# Mutating an antibody Fv against a YCII-related domain-containing protein

The target is a YCII-related domain-containing protein from Mycoplasmatota.

Target sequence: MKTFIYQLKLDPRLYDNHAWTDEGKKAVECHYIRLKEDFEKGIIIHVGRTEDPTYDGFGIVVFNALSIEEAKAYMLDDPAVKGGQMTAKVFPYKQAFHQ

Starting antibody, numbered sequentially along each chain: VH: EVKLVESGEGLVKPGGSLKLSCAASGFTFSDYYMSWVRQTPEKRLDWVAYIRGAPGLSYYADTVKGRFTISRDNARNTLYLQMSSLKSEDTAMYYCTRHNVDDNQLVMDVWGTGTTVTVSS VL: DIVMTQSQKFMSTSVGDRVSVTCKASQNVNNYLAWYQQKSGQSPKVVIYSISNRFSGVPDRFTGSGSGTDFTLTISNVQSEDLAEYFCHQNYGTPRTFGGGTKLEIK

The predicted pose of the binder on its target:
Amino acid sequence: MKTFIYQLKLDPRLYDNHAWTDEGKKAVECHYIRLKEDFEKGIIIHVGRTEDPTYDGFGIVVFNALSIEEAKAYMLDDPAVKGGQMTAKVFPYKQAFHQ
Amino acid sequence: EVKLVESGEGLVKPGGSLKLSCAASGFTFSDYYMSWVRQTPEKRLDWVAYIRGAPGLSYYADTVKGRFTISRDNARNTLYLQMSSLKSEDTAMYYCTRHNVDDNQLVMDVWGTGTTVTVSS
Amino acid sequence: DIVMTQSQKFMSTSVGDRVSVTCKASQNVNNYLAWYQQKSGQSPKVVIYSISNRFSGVPDRFTGSGSGTDFTLTISNVQSEDLAEYFCHQNYGTPRTFGGGTKLEIK
């Protein structure tokens, strides 16, 4: 197992609350549920997001996978990525310090 | 040549159990998500389950959740489906499939030849 | 569950014709729409992915179109080897689901 991170960026248009659809809200809800369940299964090390109210904000998912290819497949299967609410990019990741 | 070959066909009674195997060759098995898809006698295709490269990370259709277990042995390049509490509606041709990881798609780009499961009294 | 509906169960055509197979999703699946071809006695194979991209080795007479909930597979200049059943498939949501299939027959 190797460690990876994928960084999530909210679509800039969705910083306007009026741009959200019910489908988009549901996709982000599914995104949250998937990450929570997979964290409880032990493959996700950490999930977080910035609390910056600007479009400079981002989320992260730190997780274990067998390869960059397998990690990319995990990122691409994210409901918020599939729904277009967020874009994402995956990188190999080194955990220097953690609790 | 990329190849998937299923085995484990059987005729079982309702409530019975059966384990299917799928031998993979020609690609780096652990890089790929794998699925089981079944085709009913009426020719409907039903996705059953998928598993990512890491052990214990599997997802199921509601109709099989709690009864079927998908697993893989990356050292042996083999995918499994353990079926229990079988019902007549589980009668189908079962296919092993590989998910493509290129360019934002996870389509099933390689299918096995299929293996038959028949559940009848 | 996202229901994929192919309202045409059978379609008849002639060699050289143009035929269109339709698929409707019960909700938006964005571009997570594929088409699978299954010839008699064979396992399915993917022909179109991401709505309109031909998979490797698929002839240019196969084209995919549509968006969101309404999708079409078009076969131009139909050949005898195109006799098959065609299934649409979404991998946007869980569970992943197939359409009921459309069987293409030659007159």

Every structure and effect here comes from computer modelling, and none has been measured.

## The heavy-chain CDR2 loop and its neighbours

Is there any binding benefit from heavy-chain leucine in place of Gly53 and tyrosine in place of Leu106? The Gly53 backbone hydrogen-bonds to target Glu70, and Leu106 rests against target Ala73 and Asp77.

Prediction: None. The pair is a major liability, leaving no reliable binding pose. The larger side chains may crowd the target helix, but neither can be blamed alone.

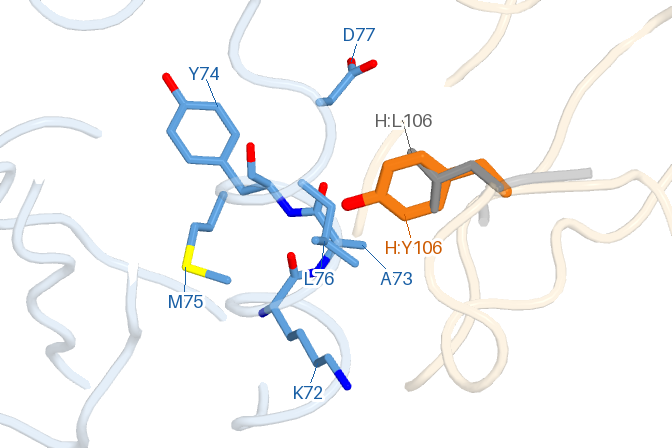
Tyrosine (orange) in place of heavy-chain Leu106 (gray), beside target Ala73 and Asp77 (blue). Dashes in these pictures mark polar contacts in a single prediction; the text follows the consensus of the predictions, so the two can differ.

Before I order heavy-chain threonine in place of Arg52 and aspartate in place of Ala54, do they hurt binding? Arg52 forms a salt bridge with target Glu70, hydrogen-bonds to the Asn64 backbone and lies against Tyr74. Ala54 touches target Met1.

Prediction: Yes, binding suffers badly, and the antibody cannot be placed with confidence. Removing a positive charge and adding a negative one probably suits the acidic Glu70 poorly.

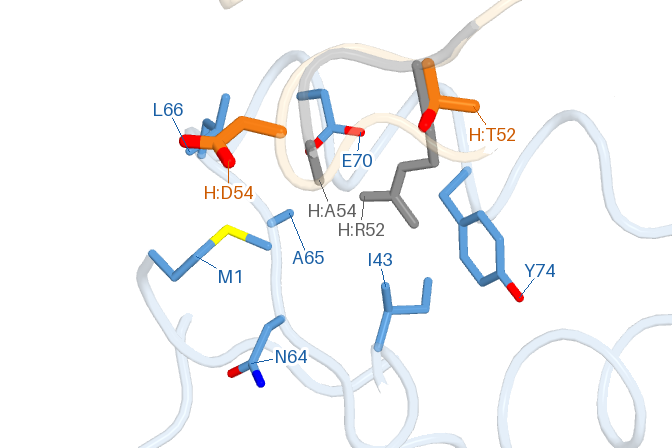
Threonine and aspartate in place of heavy-chain Arg52 and Ala54, near target Met1, Asn64, Glu70 and Tyr74.

Is it an improvement or a regression to put heavy-chain histidine in place of Tyr33 and proline in place of Ala54, with light-chain phenylalanine in place of Tyr92? Tyr33 touches target Ala73 and hydrogen-bonds to the Tyr74 backbone. Ala54 meets target Met1, and Tyr92 covers target Lys82 and Gly83.

Prediction: A large regression, with no dependable pose. Proline might distort its loop, though the three effects cannot be separated.

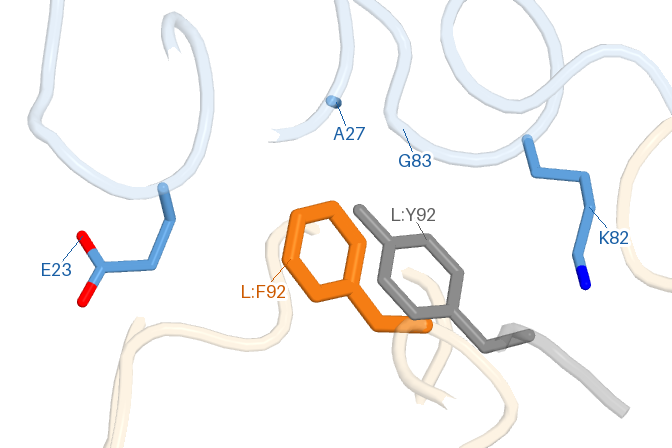
Phenylalanine in place of light-chain Tyr92, near target Lys82 and Gly83.

How does binding change with tyrosine in place of heavy-chain Gly53 and histidine in place of light-chain Tyr32? Gly53 makes its backbone bond to target Glu70, while Tyr32 leans on target Lys82.

Prediction: Binding stays about as it is, and the parent sequence is kept. Tyr53 lies against target Ala73 and Asp77 and hydrogen-bonds to the Tyr74 backbone. His32 hydrogen-bonds to target Glu29 and touches Ile33. Heavy-chain contacts with target Met1, Lys41 and Asn64 disappear, suggesting a shifted pose in which gains offset losses.

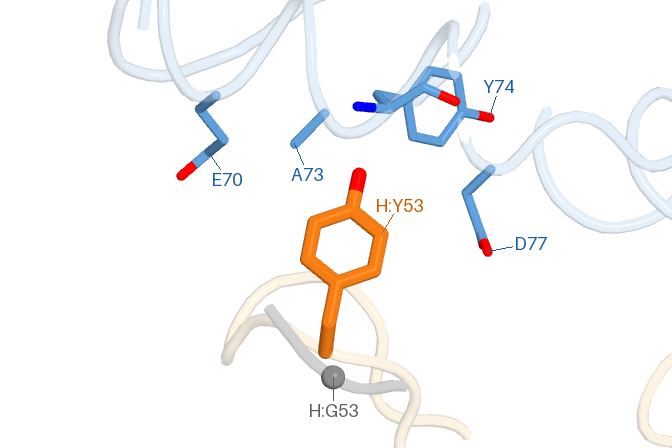
Tyrosine in place of heavy-chain Gly53, with target Glu70, Ala73, Tyr74 and Asp77.

## The loops along the target helix from Glu69 to Gly83

Should I expect a boost from isoleucine in place of heavy-chain Val101 and aspartate in place of light-chain Asn91? Val101 only grazes target Glu69, Lys72, Ala73 and Leu76. The Asn91 backbone hydrogen-bonds to target Lys82.

Prediction: Yes, a boost is likely, and this mutant becomes the parent sequence. Ile101 settles against target Lys72, Ala73 and Leu76, its extra carbon apparently filling a gap. Asp91 keeps the backbone bond and adds a salt bridge to Lys82, though it sits near the like-charged target Asp77. Either mutation could contribute.

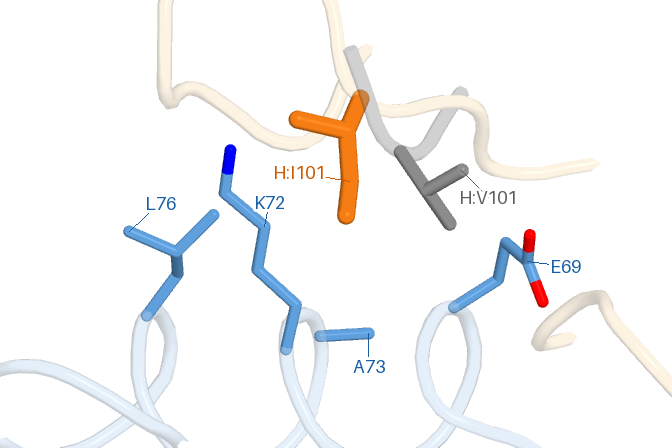
Isoleucine in place of heavy-chain Val101, with target Glu69, Lys72, Ala73 and Leu76.

Is harm likely from heavy-chain alanine in place of Tyr32, isoleucine in place of Arg52 and tryptophan in place of Ala54? Tyr32 has no stable contact. Arg52 lies against target Glu70 and Tyr74 and pairs with Glu70's charge, while Ala54 touches target Met1 and Leu66.

Prediction: Yes, likely very harmful. Ala32 makes no lasting contact, Ile52 keeps only Tyr74, and Trp54 keeps only Met1. New backbone hydrogen bonds from heavy-chain Gly53 and Ser58 to target Glu70 and Lys41 do not compensate. The lost salt bridge is a plausible cause.

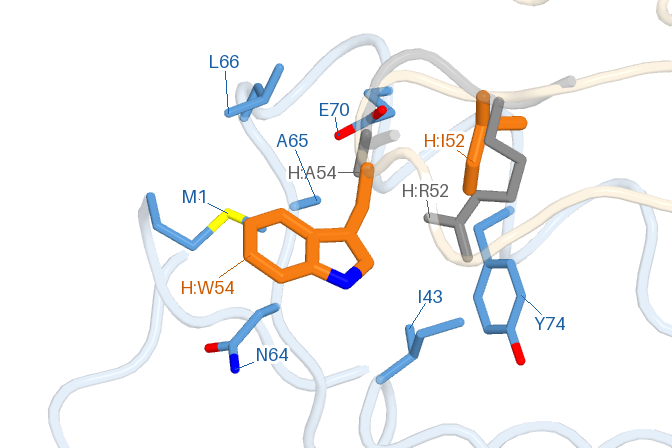
Isoleucine and tryptophan in place of heavy-chain Arg52 and Ala54, near target Met1, Leu66, Glu70 and Tyr74.

Does binding benefit from heavy-chain lysine in place of Gly53, phenylalanine in place of Leu57 and leucine in place of Tyr59? Gly53 now only brushes target Leu66 and Glu70, Leu57 rests on target Ile43, and Tyr59 hydrogen-bonds to target Asp38.

Prediction: No, the mutant is a serious liability and has no convincing pose. Leucine cannot hydrogen-bond to Asp38 with its side chain, but the added bulk at 53 and 57 may matter as much.

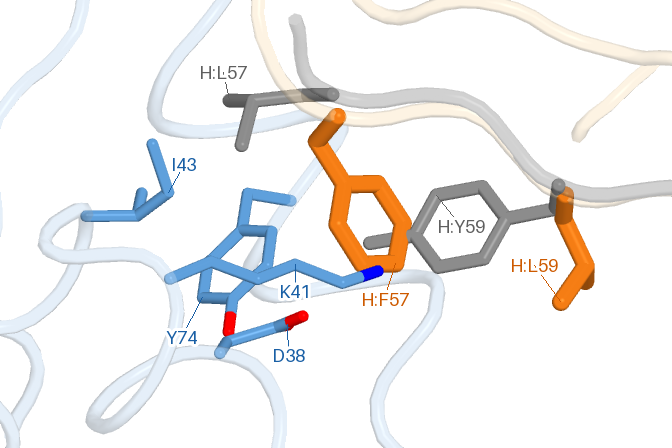
Phenylalanine and leucine in place of heavy-chain Leu57 and Tyr59, near target Asp38, Lys41 and Ile43.

Would lysine in place of heavy-chain Ile101 and histidine in place of light-chain Asn30 hurt binding? Ile101 sits against target Lys72, Ala73 and Leu76. Asn30 hydrogen-bonds to the backbone of target Lys82 and Gly83.

Prediction: Yes, binding suffers greatly. Lys101 touches only target Glu69, and His30 rests on Gly83 without the hydrogen bonds. Light-chain Tyr92 gains a backbone bond to Lys82, but this seems too little to replace both the nonpolar packing and the asparagine's bonds.

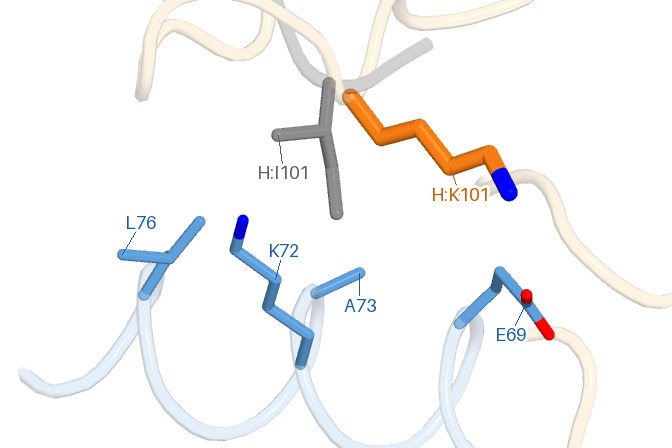
Lysine in place of heavy-chain Ile101, with target Glu69, Lys72, Ala73 and Leu76.

Do leucine in place of heavy-chain Ser58 and serine in place of light-chain Asp91 make an improvement or a regression? Ser58 skims target Lys41. Asp91, close to target Asp77, holds Lys82 by a backbone bond and a salt bridge.

Prediction: A regression. Leu58 still only skims Lys41, while Ser91 keeps the backbone bond and loses the salt bridge. Heavy-chain Arg52 also packs less against target Glu70. The result suggests that the charge pair with Lys82 is worth its proximity to Asp77.

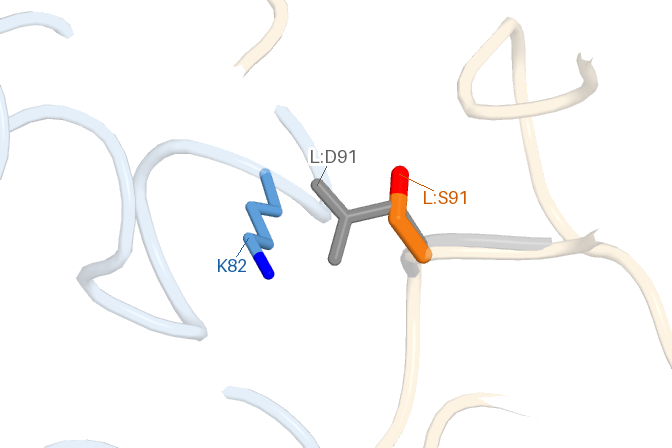
Serine in place of light-chain Asp91, beside target Lys82.

What happens to binding with heavy-chain threonine in place of Arg52, lysine in place of Ala54 and phenylalanine in place of Ile101? In the parent sequence, Arg52 engages target Glu70 and Tyr74, Ala54 meets Met1 and Leu66, and Ile101 meets Lys72, Ala73 and Leu76.

Prediction: Binding erodes sharply, and no trustworthy pose emerges. A positive charge at 54 apparently cannot stand in for Arg52 here, though the ring at 101 may also fit poorly.

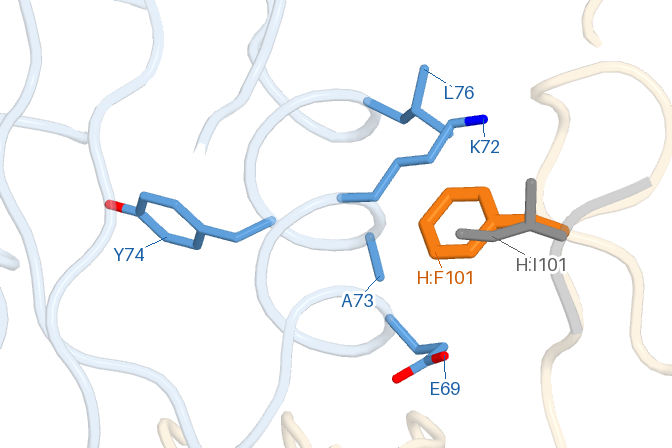
Phenylalanine in place of heavy-chain Ile101, near target Lys72, Ala73 and Leu76.

## The acidic residues Asp38 and Asp77 and the interface rim

Should I expect a boost from heavy-chain phenylalanine in place of Tyr50, lysine in place of Arg52 and alanine in place of Ile101? Tyr50 hydrogen-bonds to target Asp77, Arg52 engages Glu70 and Tyr74, and Ile101 covers Lys72, Ala73 and Leu76.

Prediction: No, expect a steep decline, with the pose left uncertain. The mutations remove a hydroxyl, arginine's flat bonding head and much nonpolar surface, any of which could matter. Keeping the charge at 52 does not save this mutant.

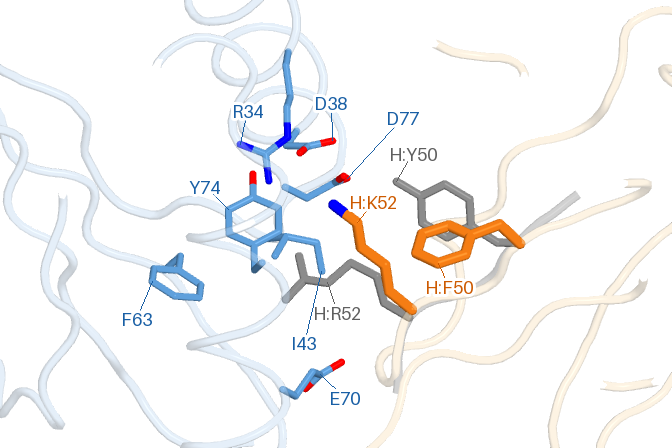
Phenylalanine and lysine in place of heavy-chain Tyr50 and Arg52, near target Glu70, Tyr74 and Asp77.

Are heavy-chain leucine in place of Tyr33 and arginine in place of Tyr59 likely to be harmful? Tyr33 touches target Ala73 and bonds to the Tyr74 backbone, and Tyr59 hydrogen-bonds to target Asp38.

Prediction: No, likely beneficial, and both mutations join the parent sequence. Leu33 has no stable contact, but Arg59 forms a salt bridge with Asp38, despite the positive target Arg34 and Lys41 nearby. Heavy-chain Gly53 regains its bond to target Glu70, while Arg52 packs less against that residue. The new charge pair may explain the gain, though it is not tested alone.

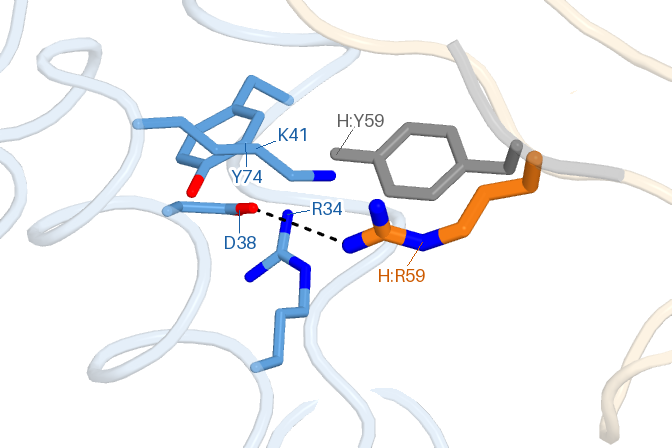
Arginine in place of heavy-chain Tyr59, with target Arg34, Asp38 and Lys41.

Is there any benefit from heavy-chain histidine in place of Tyr32 and glutamate in place of Asp102, with light-chain lysine in place of Asn28? Neither heavy-chain residue has a lasting contact, and Asn28 only grazes target Glu23.

Prediction: Yes, a benefit, so all three enter the parent sequence. None of the new residues touches the target consistently, and the contacts do not explain the gain.

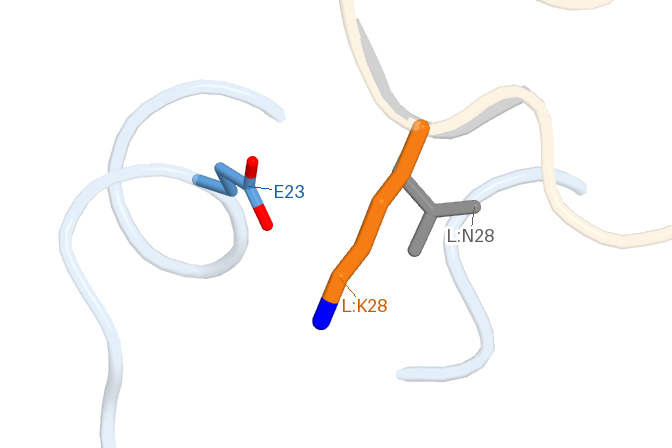
Lysine in place of light-chain Asn28, with target Glu23.

Before I order histidine in place of heavy-chain Tyr50 and tryptophan in place of light-chain Tyr92, do they hurt binding? Tyr50 hydrogen-bonds to target Asp77, and Tyr92 covers target Lys82 and Gly83.

Prediction: Yes, binding suffers heavily. The shorter His50 hardly reaches Asp77. Trp92 still covers Lys82 and Gly83, but light-chain Asn30 loses its bonds to their backbone, perhaps displaced by the larger ring. Extra heavy-chain packing on target Asp38, Leu76 and Asp77 does not make up the difference.

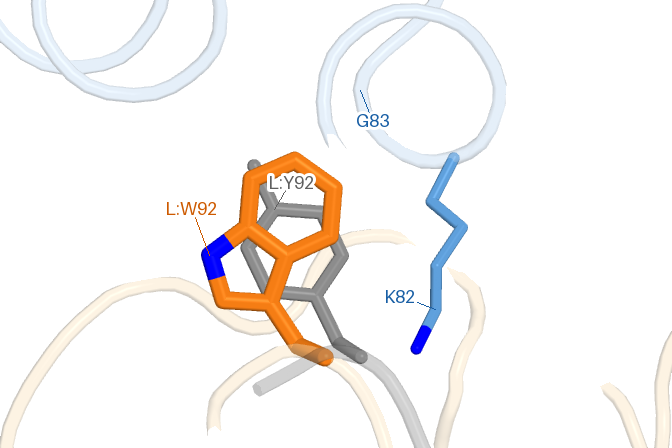
Tryptophan in place of light-chain Tyr92, beside target Lys82 and Gly83.

## The heavy-chain CDR2 tip and CDR3

Is it an improvement or a regression to put heavy-chain leucine in place of Gly53 and glycine in place of Ile101, with light-chain arginine in place of Tyr92? Gly53 bonds to target Glu70, Ile101 covers Lys72, Ala73 and Leu76, and Tyr92 rests on Lys82 and Gly83.

Prediction: A severe regression, without a credible pose. Glycine offers no side chain to pack, and arginine brings a like charge toward Lys82, so several causes are plausible.

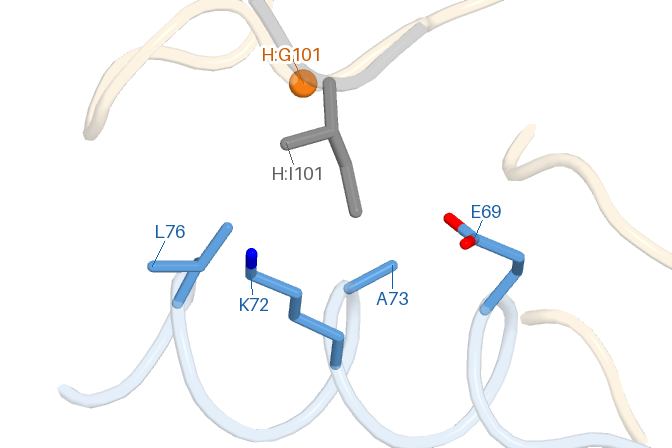
Glycine in place of heavy-chain Ile101, near target Lys72, Ala73 and Leu76.

How do heavy-chain tryptophan in place of Ala54 and valine in place of Ile101 change binding? Ala54 touches target Met1 and Leu66, and its backbone bonds to Glu70. Ile101 lies against target Lys72, Ala73 and Leu76.

Prediction: They erode it greatly. Trp54 touches Met1, Ile43 and Asn64, but positions 53 and 54 both lose their bonds to Glu70, and heavy-chain Pro55 leaves Met1. Val101 retains only Leu76, while heavy-chain Leu57 gains target Asp38. The bulky ring probably shifts the loop, and the shorter valine covers less of the helix.

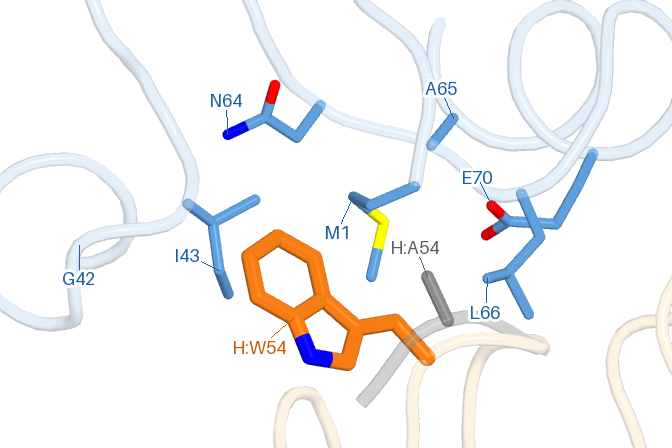
Tryptophan in place of heavy-chain Ala54, with target Met1, Ile43, Asn64, Leu66 and Glu70.

## The whole interface

The best design carries heavy-chain His32, Leu33, Arg59, Ile101 and Glu102, with light-chain Lys28 and Asp91. It is predicted to bind far better than the starting antibody, in a confidently modelled pose.

Final sequence: VH: EVKLVESGEGLVKPGGSLKLSCAASGFTFSDHLMSWVRQTPEKRLDWVAYIRGAPGLSRYADTVKGRFTISRDNARNTLYLQMSSLKSEDTAMYYCTRHNIEDNQLVMDVWGTGTTVTVSS VL: DIVMTQSQKFMSTSVGDRVSVTCKASQKVNNYLAWYQQKSGQSPKVVIYSISNRFSGVPDRFTGSGSGTDFTLTISNVQSEDLAEYFCHQDYGTPRTFGGGTKLEIK

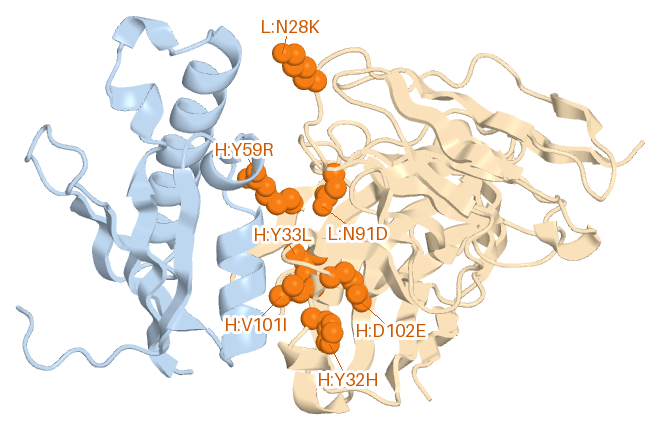
The final complex, with the target pale blue, the antibody pale orange and the mutated side chains as orange spheres.

Because every mutant combines mutations, the preferences at single positions are inferences. On the heavy chain, the predictions favor Arg52 against target Glu70 and Tyr74, a small residue at 54 beside Met1 and Leu66, and Tyr50 with a hydroxyl that reaches Asp77. Gly53 bonds to Glu70 through its backbone, although tyrosine is tolerated there in a seemingly shifted pose. Position 101 does best with isoleucine against Lys72, Ala73 and Leu76. Arg59 accompanies a gain, but its salt bridge to Asp38 is not among the final modelled contacts.

On the light chain, the predictions favor surrounding target Lys82 and Gly83, with Asp91 supplying a negative charge, Asn30 bonding to the backbone, and Tyr32 and Tyr92 providing packing. Light-chain Arg96 pairs with target Asp77 throughout the starting and final models. The predictions argue against replacing heavy-chain Arg52 or Tyr50, enlarging Ala54, making position 101 smaller, aromatic or charged, and trading hydrogen bonds or salt bridges for extra bulk.